Editing a nanobody against a bacterial lipoyl-binding domain-containing protein

The target is a bacterial lipoyl-binding domain-containing protein.

Target sequence: MSVKVKSEVVGSVWKCECETGQTVGEGDVLFIIESMKMEIPVEATHAGTVSEVLVKEGESIAEGQLLAVVDPA

Starting nanobody, numbered sequentially along the chain: EVQLVESGGGLVQPGGSLRLSCAASGFIFWTKRMYWVRQAPGKGLEWVATISGLGGVTYYVDSVKGRFTISRDNAKKSLYLQMNSLRAEDTAVYYCARFRNFADGGEPDLSLIDYRGQGTLVTVSS

Predicted complex (target, then binder):
């Protein structure tokens, strides 16, 4: 079952810390979203392999926007 | 350039304690999962402990569970290993490390070491 990684806030992608094919673990920081001058980390909730990265650094992000998909281990 | 510098090793009696430190520079520290690994004399590299970038998730090799505690201070860009109840089998050079990938359960594929320091020697002897 794929895990959808979404932003909880409106903002922009300050850093993308993952790429397609990367193995990630619970608690890994996948993105940092800049929102209202705050750096908001988006963490993996499950270990797995990143199957898609749907956003780029600098991209404007809506609340609830899908950022990446992780296929669980 | 990425640098990892370990310190805090030394000679200690069985049952004693040591705290290892690792100073990190050259990368965004708080976003990176970090590891301690060790190499006993004449042996291969062994994974010891893992900590997530924000510090909320930790893993340990079974042989050190309950005795060692990995921690980090992201403001100081520092990684720590508190070692209690030390045993002769803990004698090793200890390395602070970063890996490209992660395996489930926190134990990394040791062939995927991205960076490590020069190590700090821990000797547990009477």
């Amino acid at each position: 079952m794929s895990v959808k990684v979404k932003s909880e806030v409106v903002g922009s992608v300050w850093k993308c810390e993952c790429e397609t094919g990367q193995t990630v673990g619970e608690g890994d920081v996948l993105f940092i979203i800049e929102s209202m001058k705050m750096e908001i980390p988006v963490e993996a909730t499950h270990a797995g392999t990143v199957s898609e990265v749907l956003v780029k650094e600098g991209e404007s992000i809506a609340e609830g926007q899908l950022l990446a998909v992780v296929d669980p281990a | 350039e990425v640098q990892l510098v370990e310190s805090g090793g030394g000679l200690v009696q069985p049952g004693g304690s040591l705290r290892l430190s690792c100073a990190a520079s050259g990368f965004i520290f708080w976003t990176k999962r970090m590891y301690w690994v060790r190499q006993a004399p004449g042996k291969g590299l062994e994974w010891v402990a893992t900590i997530s970038g924000l510090g909320g998730v930790t893993y340990y090799v079974d042989s050190v569970k309950g005795r060692f505690t990995i921690s980090r201070d992201n403001a100081k860009k520092s990684l720590y290993l508190q070692m209690n109840s030390l045993r002769a089998e803990d004698t090793a050079v200890y390395y602070c490390a970063r890996f490209r990938n992660f395996a489930d359960g926190g134990e990394p594929d040791l062939s995927l070491i991205d960076y490590r320091g020069q190590g700090t020697l821990v000797t547990v002897s009477s």

All structures here are computed, and the effects on binding are estimates that no experiment has tested.

Round 1 makes the edit Arg33Leu in the binder's CDR1. Arg33 forms a salt bridge with target Asp28 and a hydrogen bond to the backbone of target Glu26. Predicted affinity decreases relative to the starting design, which remains the template, meaning the best design so far. The variant cannot be placed reliably on the target, probably because a leucine side chain can supply neither polar interaction.

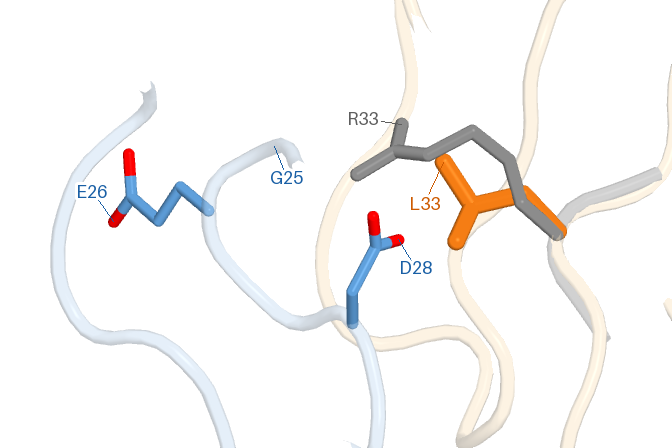
Arg33Leu is overlaid on the template's pose, with the old side chain gray, the new one orange, and target Gly25, Glu26 and Asp28 blue. In every panel, a dashed line is a polar contact in that particular model; the text follows the consensus of the predictions, so the two can differ.

Round 2 tries Arg33Lys, keeping a positive charge opposite target Asp28 and Glu26. The predicted effect is negative, and the binding geometry is uncertain. Charge alone appears insufficient: lysine ends in a single amino group, whereas arginine's flat guanidinium reaches farther and donates hydrogen bonds in several directions.

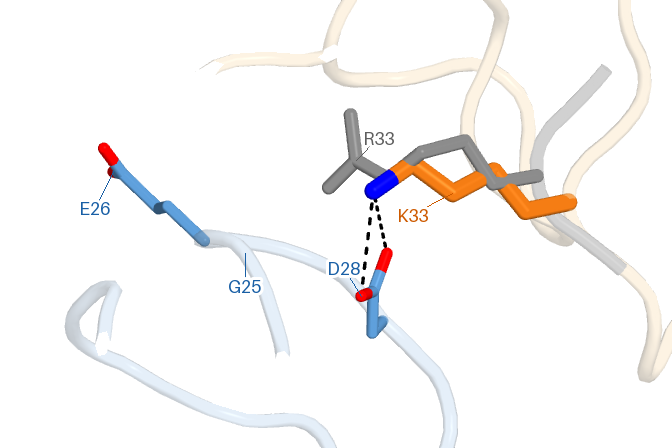
Arg33Lys is shown beside target Gly25, Glu26 and Asp28.

Round 3 combines Trp30Met + Ser52Arg. In the template, Trp30 in CDR1 rests against target Ile32, and Ser52 in CDR2 lies against target Gly27. The pair is disfavored by the calculation, and no dependable complex emerges. Losing the broad aromatic ring could be responsible, as could crowding a long arginine against the target's backbone.

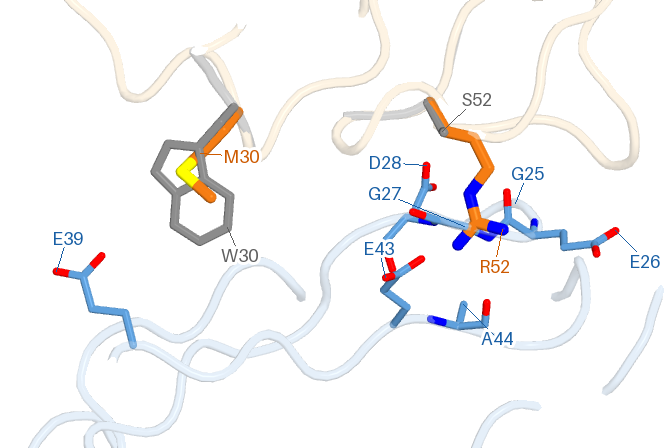
Trp30Met + Ser52Arg is superimposed on the template's pose near target Gly27, Asp28, Glu39 and Glu43.

Round 4 tests Ile28Thr + Arg33Ile in CDR1, where binder Ile28 touches target Lys15 and Arg33 pairs with target Asp28. Predicted binding is reduced. The model offers no trustworthy new contacts, but removing the arginine is a plausible cause, leaving the effect of the threonine unknown.

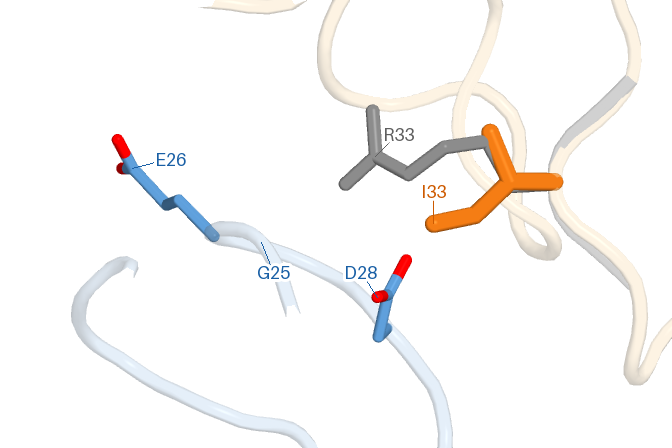
Arg33Ile is overlaid on the template's pose beside target Gly25, Glu26 and Asp28.

In round 5, Arg33Lys + Tyr59Arg changes both the partner of target Asp28 and a CDR2 tyrosine that only grazes target Glu26. Predicted affinity decreases, with no well-defined placement for the binder. An extra positive charge near this acidic loop apparently does not make up for replacing Arg33.

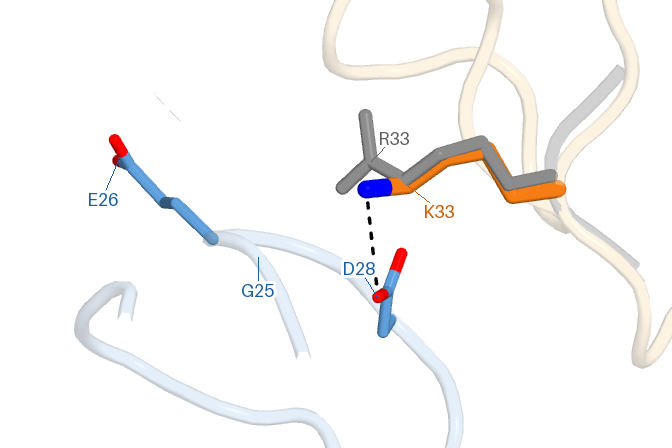
The Arg33Lys edit of this pair appears with target Gly25, Glu26 and Asp28.

Round 6 introduces Ile28Leu + Phe102Asn. Binder Ile28 contacts target Lys15, while Phe102 in CDR3 covers target Thr23, Val24, Gly25 and Ala47. Predicted binding is improved, and both edits enter the template.

Leu28 lightly brushes target Trp14, Lys15, Glu17 and Ile32. Asn102 sits against target Val24 and hydrogen-bonds to target Asp28, and its main chain forms hydrogen bonds with target Thr23, including to that residue's backbone. Binder Asp104 also comes to rest on target Ala47. Better backbone pairing in CDR3 may explain the gain, though neither edit can be credited alone.

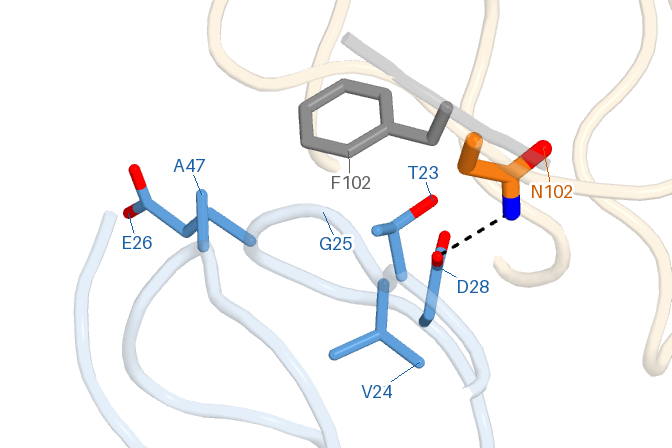
Phe102Asn is shown among target Thr23, Val24, Gly25, Asp28 and Ala47.

Round 7 turns to CDR2 with Leu54Arg. The leucine nestles against target Val29, Pro41 and Glu43. The calculation disfavors the edit and leaves the binder's orientation unresolved. Although Glu43 offers an opposite charge, valine and proline are nonpolar and probably suit a compact hydrophobic side chain better.

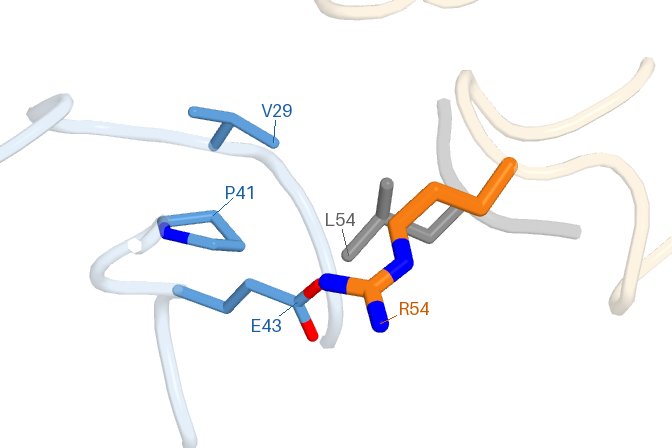
Leu54Arg faces target Val29, Pro41 and Glu43.

Round 8 makes Asp114Glu, lengthening an acidic CDR3 side chain that has no consistent contact with the target. The predicted effect is positive, so Glu114 is carried forward. It has no lasting target contact either, but the backbone of binder Arg100 gains a hydrogen bond to target Gln22. The edit may act indirectly through the shape of CDR3, a mechanism the contacts cannot establish.

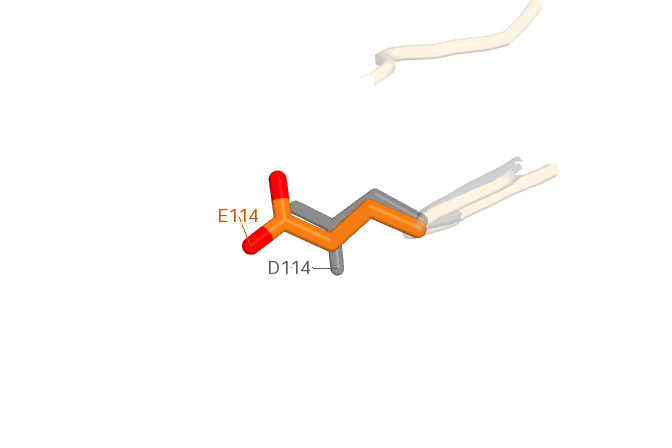
Asp114Glu is shown with no target residue close enough to draw.

Round 9 reverses a CDR3 charge with Asp104Arg. The aspartate lies against target Ala47 and Ala73. Predicted binding is essentially unchanged, and the template keeps Asp104.

The arginine touches target Thr23 and Ala47 and hydrogen-bonds to the backbone of target Pro72, while binder Trp30 picks up target Glu39. However, binder Thr31 loses its hydrogen bond and packing with target Glu17, and Arg33 loses contact with target Gly25. The gains and losses may roughly cancel, which is a reason to inspect the whole interface after a local edit.

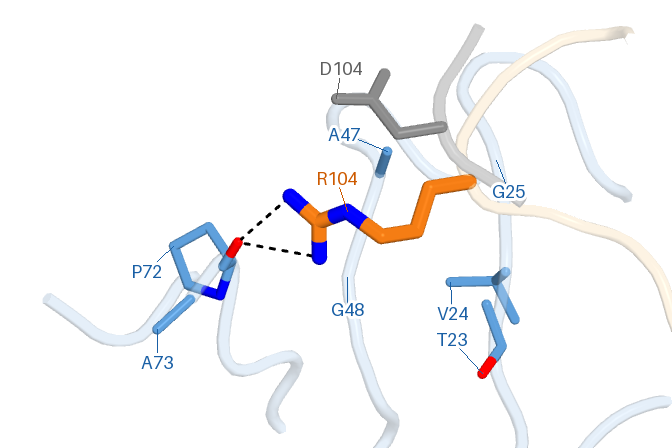
Asp104Arg appears near target Thr23, Ala47, Pro72 and Ala73.

Round 10 pairs Leu28Asp + Ser52Gly. Binder Leu28 now leans on target Trp14, and Ser52 makes only glancing contact with target Glu26 and Gly27. Predicted affinity decreases sharply, and there is no reliable complex to inspect. A charged aspartate is likely a poor substitute for leucine against an aromatic ring, and glycine may loosen CDR2, but their shares cannot be separated.

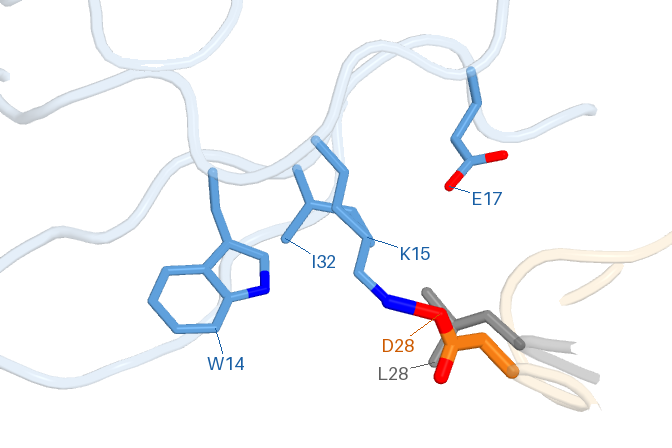
Leu28Asp is drawn with target Trp14, Lys15, Glu17 and Ile32.

Round 11 applies Arg33Ile + Tyr59Trp. In this template Arg33 engages target Gly25, the Glu26 backbone and Asp28, while Tyr59 just reaches Glu26. The predicted effect is strongly negative, with no convincing binding arrangement. Isoleucine cannot form the salt bridge, and a larger ring at the margin seems unable to compensate.

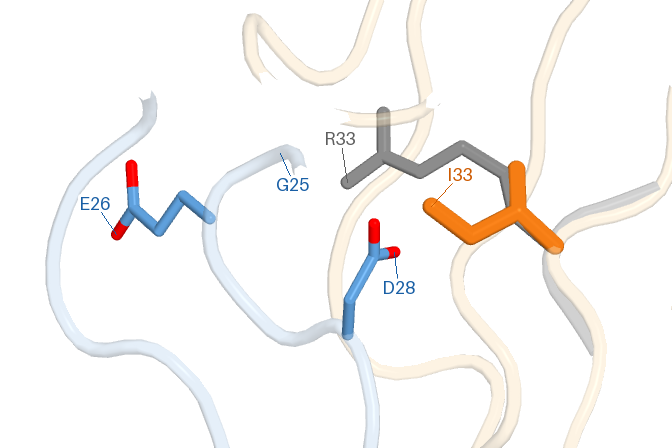
Arg33Ile is laid onto the template's pose next to target Gly25, Glu26 and Asp28.

Round 12 puts two leucines into CDR3 with Ala103Leu + Asp104Leu. Ala103 skims target Gly25, and Asp104 contacts target Ala47 and Ala73. Predicted binding is greatly reduced. The variant's placement is too uncertain for contacts to explain why, although the added hydrophobic bulk could disturb the loop next to its backbone bonds with target Thr23.

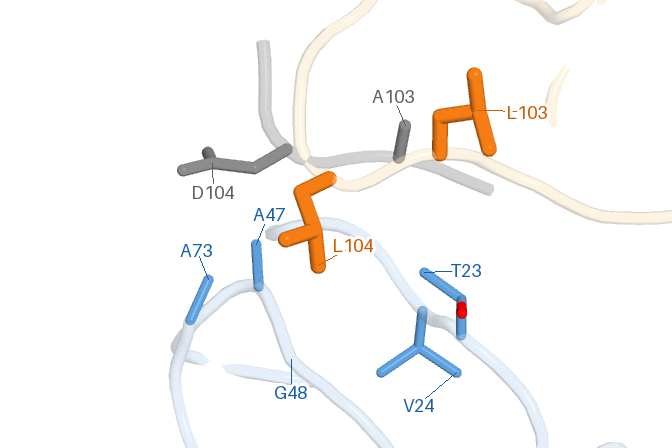
Ala103Leu + Asp104Leu is shown near target Thr23, Val24, Ala47 and Ala73.

Round 13 tests Arg33Thr + Asn102Arg. Both old side chains bond to target Asp28, with Arg33 also reaching target Gly25 and Glu26, and Asn102 contacting target Thr23 and Val24. The combination is disfavored by the calculation.

Arg102 takes over the salt bridge to Asp28, hydrogen-bonds to the Gly25 and Glu26 backbone and keeps the main-chain bonds to Thr23. Thr33 hydrogen-bonds to Asp28, and binder Arg100 and Asn101 gain packing against target Glu19 and Thr23, respectively. Yet binder Thr31 loses its hydrogen bond to target Glu17, and both Thr31 and Leu54 lose contact with target Val29. Supplying the arginine from CDR3 may shift the binder at the expense of the other loops.

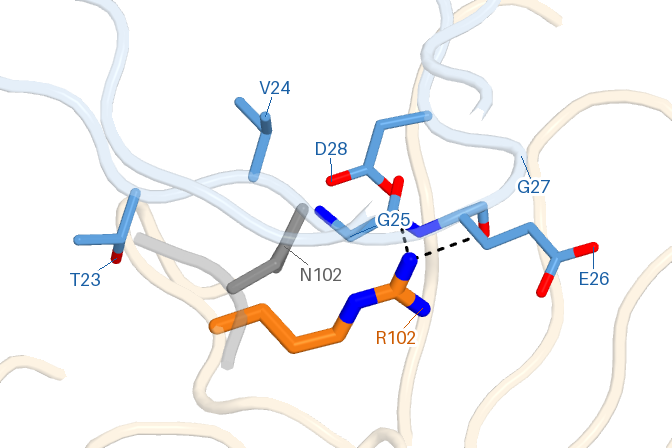
Asn102Arg lies alongside target Thr23, Gly25, Glu26 and Asp28.

Round 14 shortens a side chain with Asn102Ala. The asparagine hydrogen-bonds to target Asp28, touches Val24 and holds Thr23 through its main chain. Predicted affinity increases, and Ala102 joins the template.

Alanine retains the Thr23 and Val24 contacts and gives up the bond to Asp28, so no new contact accounts for the gain. Perhaps that bond does not repay the cost of stripping water from the asparagine's amide, especially as Asp28 already has a partner in binder Arg33.

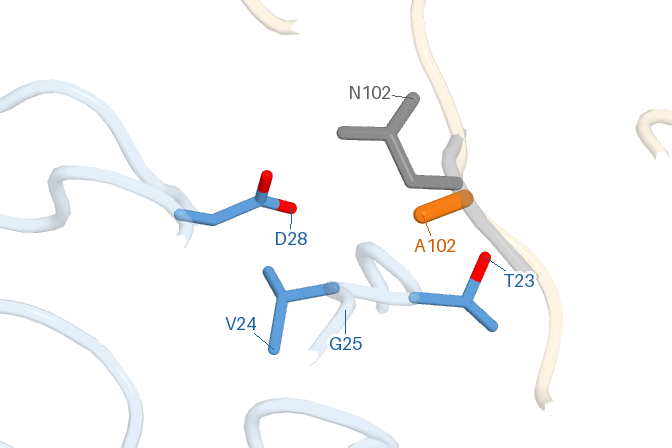
Asn102Ala is pictured with target Thr23, Val24, Gly25 and Asp28.

In round 15, Arg33Asn + Leu54Trp replaces the arginine paired with target Asp28 and the leucine seated on target Val29, Pro41 and Glu43. The calculation strongly disfavors the pair and finds no dependable way to dock it. Asparagine is short and neutral, and tryptophan may be too large for the leucine's site, so both patches could suffer.

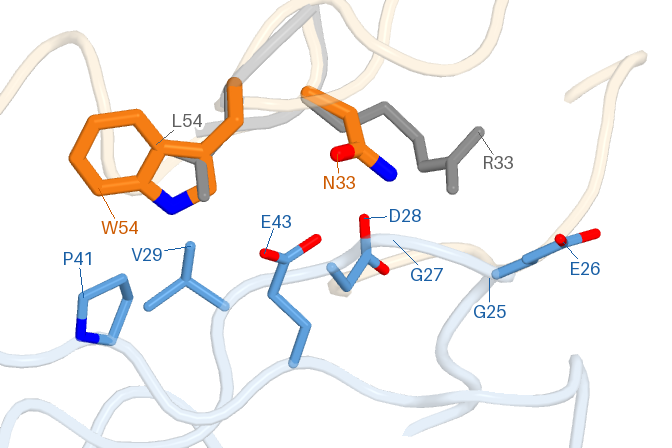
Arg33Asn + Leu54Trp is superimposed on the template's pose near target Glu26, Asp28, Val29, Pro41 and Glu43.

Round 16 tries Leu54Arg on the current template, where the leucine still contacts target Val29, Pro41 and Glu43. Predicted binding is reduced. This time the modeled contacts are interpretable: arginine keeps Pro41 and forms a salt bridge with Glu43, but loses Val29. Together with round 7, this suggests that leucine's nonpolar fit is worth more here than an added charge pair.

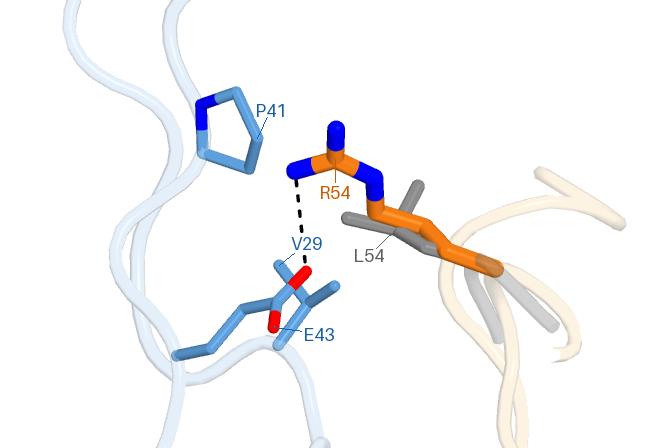
Leu54Arg is seen against target Val29, Pro41 and Glu43.

Round 17 makes Val57Ser + Arg100Glu. Val57 in CDR2 rests on target Glu26, while Arg100 in CDR3 has a salt bridge with target Glu19 and a main-chain hydrogen bond to target Gln22. Predicted affinity decreases steeply, and the binder's position becomes uncertain. Repulsion between the new glutamate and Glu19 is a likely contributor, though loss of the valine's packing may also matter.

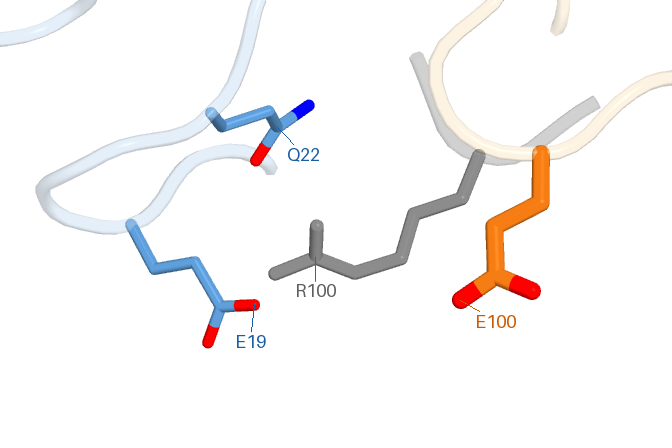
Arg100Glu appears beside target Glu19 and Gln22.

Round 18 applies Arg33Lys alone to the current template, whose arginine contacts target Gly25, the Glu26 backbone and Asp28. The predicted effect is strongly negative, and no reliable complex results. As in round 2, the site seems to need arginine's reach and shape as well as its charge.

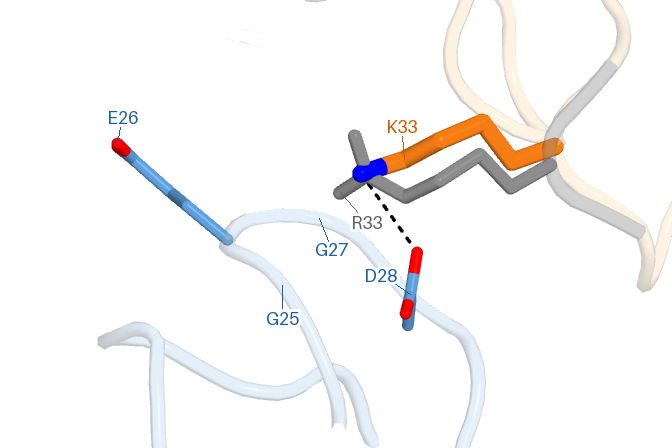
Arg33Lys is shown along target Gly25, Glu26, Gly27 and Asp28.

Round 19 combines Ala102Phe + Leu110Val in CDR3. Ala102 touches target Val24 and bonds to target Thr23 through its main chain, whereas Leu110 has no persistent target contact. The pair is favored by the calculation and becomes the template.

Phe102 keeps those contacts and extends over target Gly25 and Ala47, while Val110 makes no regular contact. Binder Asp104 loses Ala47, and Arg33 loses Gly25 and its bond to the Glu26 backbone but keeps its salt bridge. Combining aromatic coverage with backbone pairing may explain the gain, although an indirect contribution from Val110 cannot be excluded.

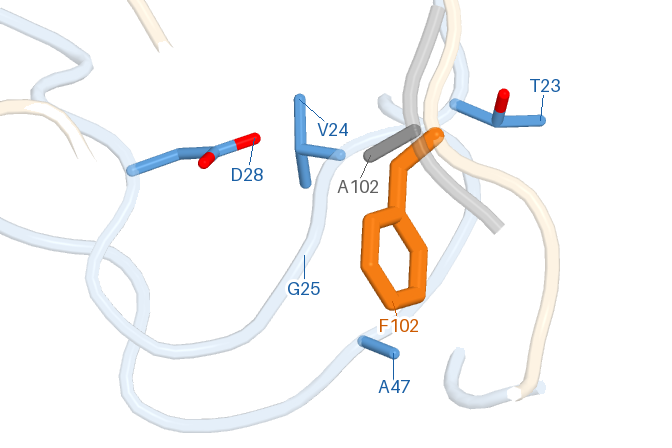
Ala102Phe is drawn among target Thr23, Val24, Gly25, Asp28 and Ala47.

The best design overall is this template, which carries Ile28Leu + Leu110Val + Asp114Glu relative to the start. Position 102 has returned to phenylalanine, now with main-chain hydrogen bonds to target Thr23 that the starting model lacks. Predicted binding is greatly improved over the start, with moderate confidence in the modeled interface.

Final sequence: EVQLVESGGGLVQPGGSLRLSCAASGFLFWTKRMYWVRQAPGKGLEWVATISGLGGVTYYVDSVKGRFTISRDNAKKSLYLQMNSLRAEDTAVYYCARFRNFADGGEPDVSLIEYRGQGTLVTVSS

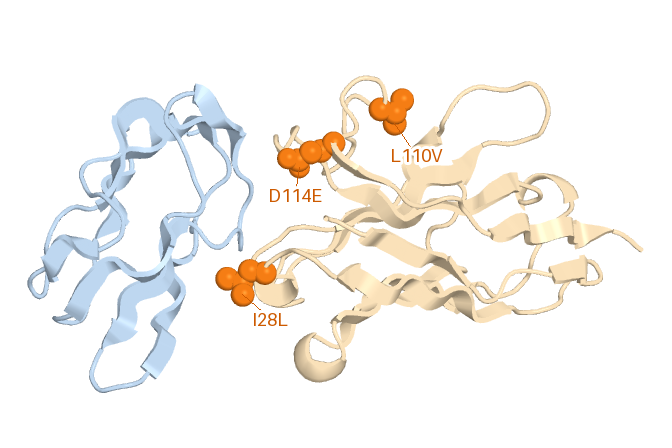
The final complex shows the target in pale blue and the binder in pale orange, with Leu28, Val110 and Glu114 as orange spheres.

Against this target, the predictions favor basic side chains placed precisely opposite acidic ones. The clearest case is binder Arg33 at target Asp28, since every variant that replaces it is disfavored, even with lysine. Binder Arg100 pairs with target Glu19 but is tested only in a double edit. Binder Lys32 and Thr31 engage target Glu17 and are never varied.

The predictions also favor nonpolar packing around those charges: binder Leu54 on target Val29 and Pro41, Trp30 on Ile32 and Pro41, and Leu28 on Trp14. Of these, only Leu54 is tested alone. In CDR3, they favor a loop that holds target Thr23 through Asn101 and the backbone of residue 102. A nonpolar side chain suits position 102, with alanine preferred to asparagine, and phenylalanine preferred in turn when accompanied by Val110. Conservative edits away from the contact surface, such as Asp114Glu, can also improve predicted binding.

The calculations argue against replacing or relocating Arg33 and against trading the packing of Leu54 for a salt bridge. With less certainty, because the edits come in pairs, they also discourage acidic residues at binder positions 28 and 100, a bulky residue in place of Ser52, and leucines at both 103 and 104.